The target was restriction endonuclease subunit S from Enterobacteriaceae, possibly a single domain of it. The site combined a strand near its N terminus with a helix near its C terminus and the adjoining loops. The binder was a 64-residue minibinder. All structures, and all gains, losses and ties in binding, were computed rather than measured.

Target sequence: MVPKGWMLLQVSDICKLQNGNSFKPHEWDTKGLPIIRIQNLNGSGNYNYFSGVPQDKWLVEPGQLLFSWAGTKGVSFGPFIWNGPKGVLNQHIYKVFANENVHEHWLYLALLHITQKN

Starting binder, the initial lead: MKIFVPDDFTIGGKGSKKLSKKSLKKLDKLVEKNQKSKDKKKVVEEFLRENPEFKDLLPKPKND

Computed backbone of the complex, before any changes:
């Protein structure tokens, strides 16, 4: 049932979602770009590192809107705005790019709302 | 995953009006406060009480 004056869309209709990469243990290093994992979304400063050549789609700058499909509801599941160091994104965390007609901060709040109701 | 949006979803607002620069700054500040808060739902509820013009811009719960 759709409320009057509203419509129901897929999240992919209003933004682009770009998954991170699977970084296996043998690819981890002590230097290079931090690998951004679910624990780091929750504030952990404990990183593994990737010292290879990253694809641009894995790169995350501070300020990037992220969405985690995995992790603990209310803790690590849902939207985040990355406030840590430039890094590469681990799989199950998506970079979120709002469509032209969608404000990114509105999108953050919208995603927050629907993940709190699930 | 699905999300309710207003019919005229130009800026997430009913009635096709784009948000002003002032309104966008209010949303920026809300998001900053929300990220620091342990009670994210309360932060949004307080914001909506103080800024009732935003009540028709943010998604509504399916079962409210």
């Amino acid at each position: 049932m759709v409320p009057k004056g509203w419509m129901l869309l897929q999240v992919s209709d209003i933004c682009k979602l770009q998954n991170g990469n699977s970084f296996k243990p043998h690819e981890w290093d002590t230097k290079g770009l931090p690998i951004i994992r679910i624990q780091n979304l929750n504030g952990s400063g404990n990183y593994n590192y990737f010292s290879g050549v990253p694809q641009d789609k894995w790169l995350v700058e501070p300020g990037q809107l992220l969405f985690s499909w995995a992790g603990t509801k209310g803790v690590s599941f849902g939207p985040f705005i990355w406030n840590g160091p430039k890094g590469v994104l681990n799989q199950h965390i998506y970079k979120v790019f709002a469509n032209e007609n969608v404000h990114e901060h509105w999108l953050y709040l919208a995603l927050l709302h629907i993940t709190q109701k699930n | 995953m699905k999300i309710f949006v207003p019919d005229d979803f130009t800026i997430g607002g009913k009635g096709s009006k784009k948000l002003s620069k002032k309104s966008l700054k209010k949303l920026d500040k809300l998001v900053e406060k929300n990220q620091k808060s342990k009670d994210k739902k309360k932060v949004v509820e307080e914001f909506l009480r103080e800024n009732p013009e935003f009540k028709d811009l943010l998604p509504k719960p399916k079962n409210d």

## Step 1: positions 6 and 58

Pro6 to Phe and Leu58 to Tyr in the binder produced looser predicted binding than the current lead. Strand residue Pro6 had rested on target Trp6, and loop residue Leu58 on target Leu109. Larger rings may have crowded these spots, but the variant had no reliable pose to show it.

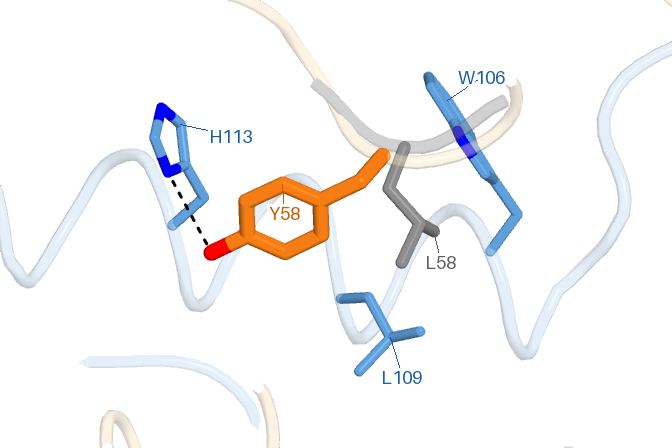
Leu58 to Tyr near target Trp106, Leu109 and His113, with the old side chain gray, the new one orange and target residues blue. Dashes in these pictures mark polar contacts in a single prediction; some don't hold up in repeat predictions, and the text doesn't count them.

## Step 2: positions 6, 7 and 35

The form with Pro6 to Val, Asp7 to Tyr and Gln35 to Asn performed worse than the current lead in the prediction. Binder Asp7 had hydrogen-bonded to the backbone at target Gly5 and Trp6, and Gln35 to that of target Ile81. The variant could not be placed confidently, leaving the cause open.

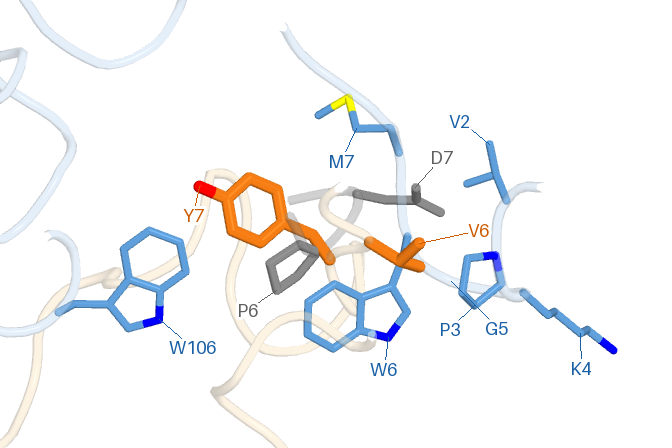
Asp7 to Tyr and Pro6 to Val, overlaid on the earlier pose, near target Gly5, Trp6 and Met7.

## Step 3: positions 3, 35 and 60

Here Ile3 to Leu, Gln35 to Arg and Lys60 to Arg kept predicted binding steady, and the lead stayed. Binder Leu3 retained the backbone bond to target Leu9 and a hydrophobic seat, now against Val11, Ile14 and Ile114. Arg35 lost the bond to target Ile81, while Arg60 traded packing on target Trp6 for a backbone bond to His113.

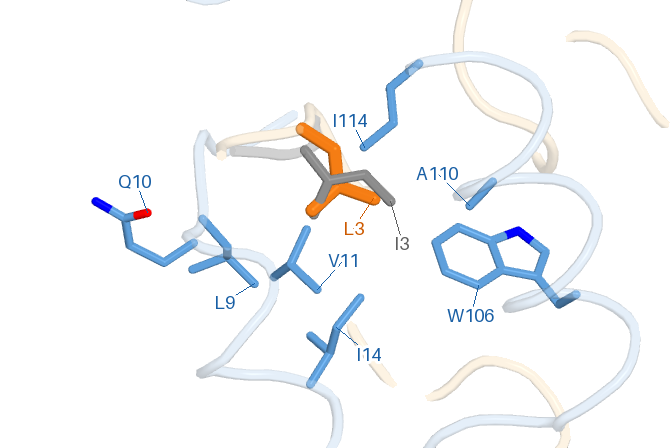
Ile3 to Leu among target Leu9, Val11, Ile14 and Ile114.

## Step 4: positions 6 and 27

As a variant of the current lead, Pro6 to Ile with Leu27 to His was a weaker predicted binder. Leu27, in the binder's first helix, had only grazed target His105 and Leu109. No dependable pose emerged. Every replacement of binder Pro6 had accompanied a loss, hinting that its rigidity mattered, though none was tested alone.

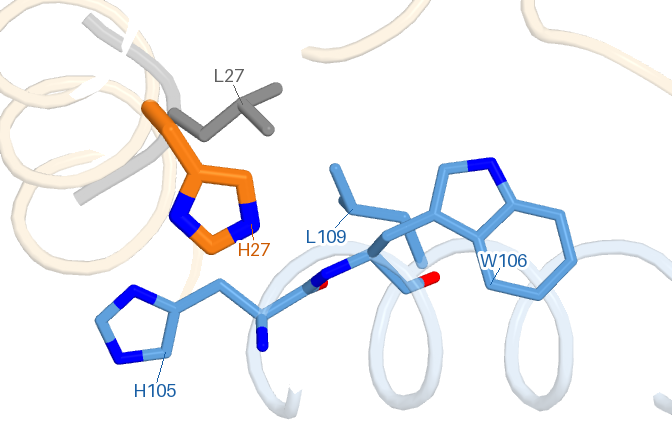
Leu27 to His, overlaid on the earlier pose, near target His105, Trp106 and Leu109.

## Step 5: positions 5, 11 and 27

The variant with Val5 to Ala, Ile11 to Leu and Leu27 to Asp was expected to bind far less tightly than the current lead. Binder Val5 had packed on target Met7 and Leu9, whereas Ile11 and Leu27 made only glancing contact. Shrinking a strand side chain or putting a charge near target Leu109 could have hurt, but the pose was too uncertain to tell.

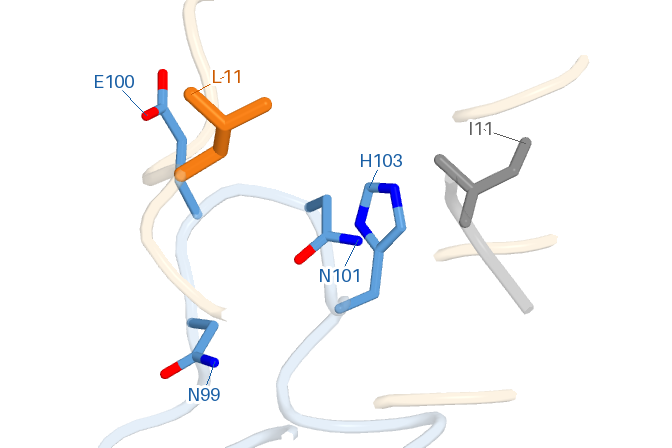
Ile11 to Leu, overlaid on the earlier pose, near target Asn101 and His103.

## Step 6: positions 34, 56 and 59

Asn34 to Val, Asp56 to Lys and Pro59 to Phe produced tighter predicted binding, and all were carried forward. Binder Val34 replaced a hydrogen bond to target Tyr108 with nonpolar packing on it. Phe59 kept proline's contact with target His113 but left Trp106 and Ala110. Position 56 remained marginal. The new hydrophobic surfaces plausibly helped, though neither was isolated.

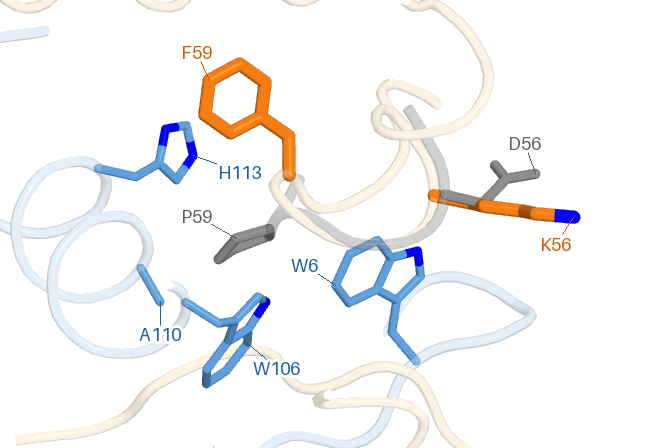
Pro59 to Phe and Asp56 to Lys near target Trp6, Trp106 and His113.

## Step 7: positions 3, 27 and 57

The form with Ile3 to Val, Leu27 to Ala and Leu57 to Met performed far worse than the current lead in the prediction. Binder Val3 no longer reached target Ile14 or Ala110, and Ala27 stayed peripheral. Met57 kept the backbone bond to target Trp106 but lost its packing there, as did binder Ile11. Thinner hydrophobic coverage overall may have been the cost.

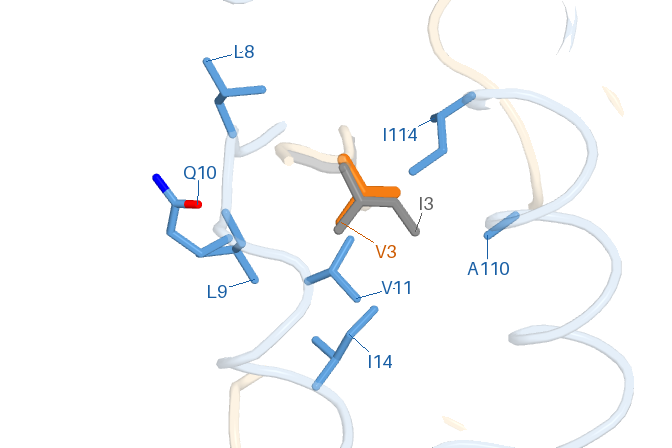
Ile3 to Val near target Val11, Ile14, Ala110 and Ile114.

## Step 8: positions 56 and 60

Here Lys56 to Asp and Lys60 to Leu left predicted binding about level, so neither was kept. Binder position 56 only brushed target Trp6 with either charge, suggesting it had contributed little in step 6. Leu60 added contact with target Pro3 to that with Trp6, without evident benefit.

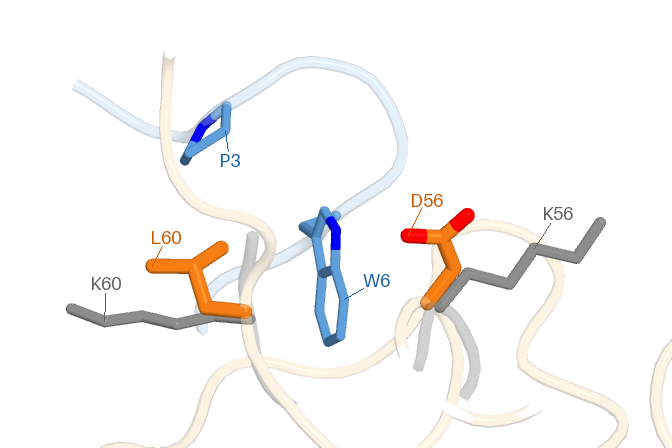
Lys60 to Leu and Lys56 to Asp near target Pro3 and Trp6.

## Step 9: positions 1 and 28

Met1 to Tyr with Asp28 to Asn made a weaker predicted binder than the current lead. Binder Tyr1 gained target Thr115 but lost Phe67 and the backbone bond to Gln10. Asn28 preserved the hydrogen bond to target His105. A rigid ring may have fitted less well than flexible methionine, although the lost charge at binder position 28 could also have mattered.

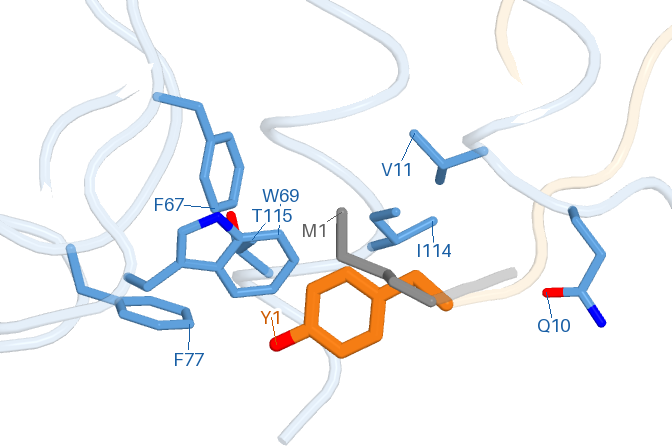
Met1 to Tyr among target Val11, Phe67, Trp69 and Ile114.

## Step 10: positions 57 and 61

The variant with Leu57 to Ile and Pro61 to Phe was expected to bind more tightly and became the current lead. Binder Ile57 kept both its backbone bond and its packing with target Trp106. Pro61 had by then lain against target Pro3 and Trp6, whereas Phe61 covered Leu112, His113 and Gln116. Binder Leu27 also settled onto target Trp106 and Leu109, so broader coverage of the helix was a possible explanation.

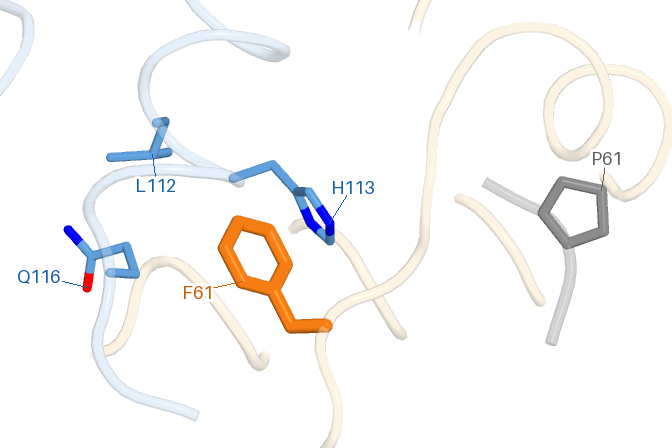
Pro61 to Phe near target Leu112, His113 and Gln116, with the old binder overlaid on the new pose.

## Step 11: positions 7, 11 and 62

Asp7 to Phe, Ile11 to Phe and Lys62 to Tyr produced looser predicted binding than the current lead. Binder Phe7 kept its backbone bond to target Gly5, but its packing shifted from Gly5 and Trp6 to Met7. Phe11 abandoned target His103 and Trp106 for Met7 and Leu9, while Tyr62 stayed peripheral. Binder Leu27 and Phe59 also lost contacts, suggesting that the new rings disturbed the fit along the target helix.

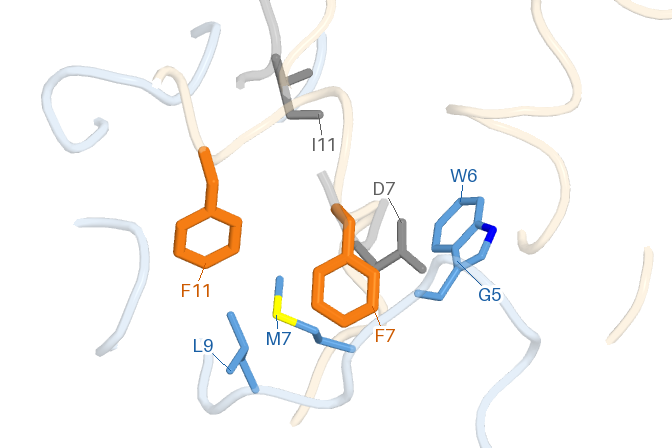
Ile11 to Phe and Asp7 to Phe near target Gly5, Trp6, Met7 and Leu9, with the old binder overlaid on the new pose.

## Step 12: positions 4 and 28

The form with Phe4 to Leu and Asp28 to Glu was predicted to perform on a par with the current lead, which stayed. Binder Leu4 lost target Trp6 but still covered Val2, Pro3 and Leu8. Glu28 touched target His105 without the hydrogen bond. Neither that ring nor that bond seemed essential, though contacts gained elsewhere may have compensated.

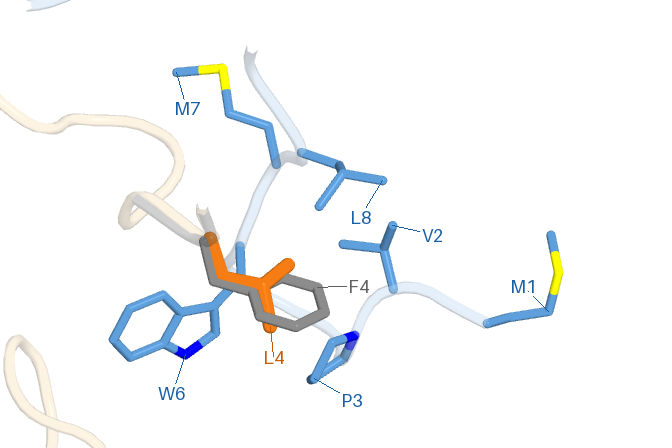
Phe4 to Leu near target Val2, Pro3, Trp6 and Leu8.

## Step 13: positions 1, 13 and 30

Here Met1 to Val, Gly13 to Phe and Leu30 to Phe lowered predicted binding sharply. Binder Val1 lost packing on target Val11, Phe67 and Trp69, and neighboring Ile3 slipped off target Val11 and Ile14. Phe13 gained target Asn101, and Phe30 remained on target Leu109. Valine was probably too short for methionine's pocket, though the other mutations may have contributed.

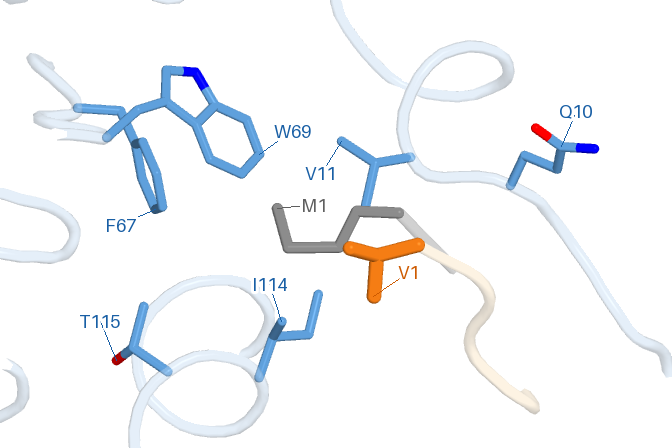
Met1 to Val near target Val11, Phe67, Trp69 and Ile114.

## Step 14: positions 59 and 61

Phe59 to Pro with Phe61 to Val made a weaker predicted binder than the current lead. Binder Phe59 had come to span target Pro3, Trp6 and His113, whereas proline sat on Trp106 and Ala110. Val61 held target His113 but exchanged Leu112 and Gln116 for Ile114 and Lys117. Together with step 6, this suggested a benefit from Phe59 without proving one.

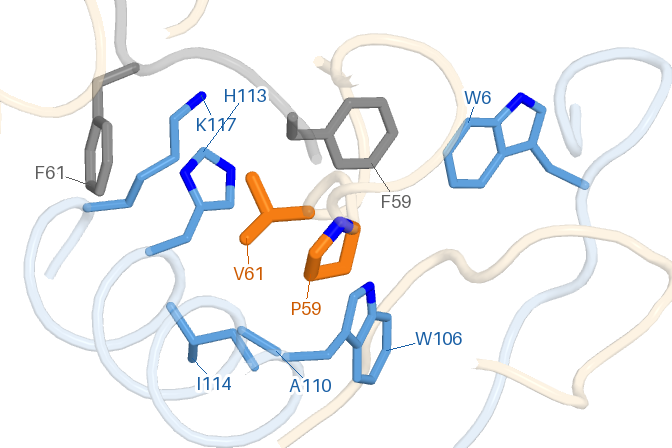
Phe59 to Pro and Phe61 to Val near target Trp6, Trp106 and His113, with the old binder overlaid on the new pose.

## Step 15: positions 7, 24 and 34

The variant with Asp7 to Gln, Leu24 to Ile and Val34 to Trp was expected to bind far less tightly than the current lead. In the binder, Asp7 had lain against target Gly5 and Trp6, Leu24 against His103, and Val34 against Tyr108. Tryptophan may have been too bulky, but no trustworthy pose was available to check.

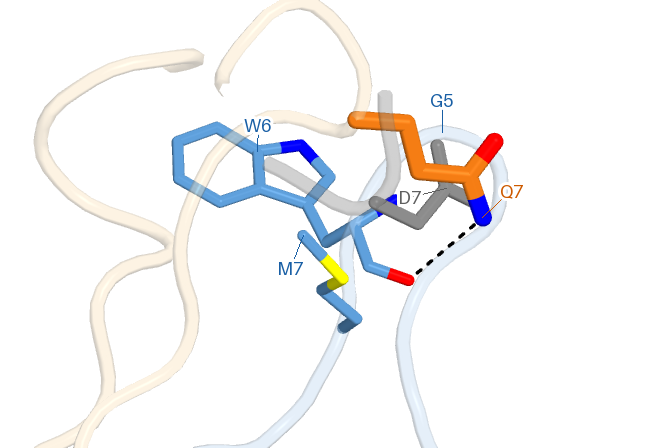
Asp7 to Gln near target Gly5, Trp6 and Met7.

## Step 16: positions 3, 60 and 61

Ile3 to Val, Lys60 to Ile and Phe61 to Lys produced tighter predicted binding, and all were kept. Binder Val3 lost target Ile114 but, unlike in step 7, held Ile14 and Ala110, so valine's fit apparently depended on context. Ile60 only skimmed target His113, and Lys61 retained just His113 of phenylalanine's partners. These reduced contacts did not explain the gain.

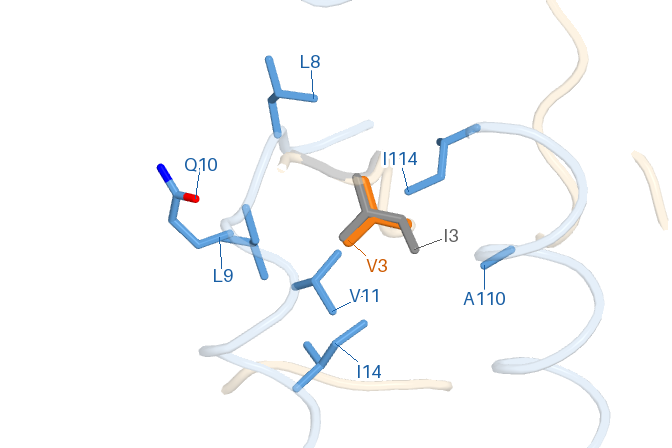
Ile3 to Val near target Val11, Ile14, Ala110 and Ile114.

## The resulting design

Step 16 gave the best design, with a confidently modelled interface and far better predicted binding than the start. It carried the new residues Val3, Val34, Lys56, Ile57, Phe59, Ile60 and Lys61.

Final binder: MKVFVPDDFTIGGKGSKKLSKKSLKKLDKLVEKVQKSKDKKKVVEEFLRENPEFKKILFIKKND

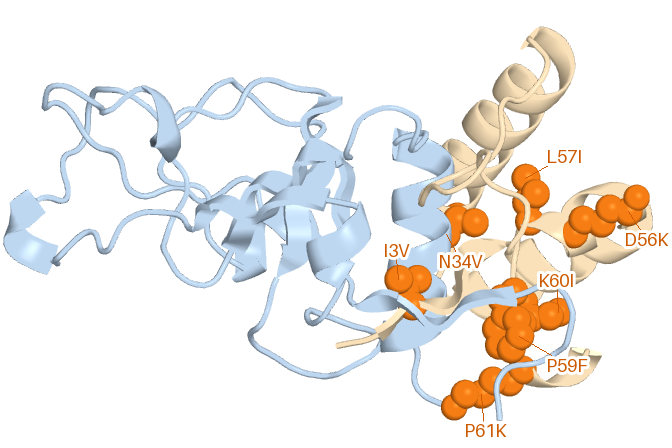
The whole final complex, with the target pale blue, the binder pale orange and side chains that differ from the start as orange spheres.

## What the predictions favored

The predictions favored a binder strand paired with the target's, through backbone bonds from binder positions 1, 3, 5 and 7 to target Val11, Leu9, Met7 and Gly5. Long, flexible Met1 suited the pocket formed by target Val11, Phe67, Trp69 and Ile114. Binder position 3 accepted Ile, Leu or, in one setting, Val, and position 4 accepted Phe or Leu.

Along the target helix, they favored mostly hydrophobic binder side chains: Ile57 on Trp106, Val34 on Tyr108, Leu30, Val31 and Leu58 on Leu109, and Phe59 reaching from His113 to Trp6. Binder Asp28 or Glu28 suited target His105, while positions 56 and 60 were permissive and position 61 needed no ring.

Changes to avoid were replacing binder Met1, Pro6 or Asp7, shrinking Val5, substituting a small or polar residue for Leu27, and adding bulky rings at positions 11, 30, 34 or 58. Each appeared only alongside other mutations, so these cautions remained inferences.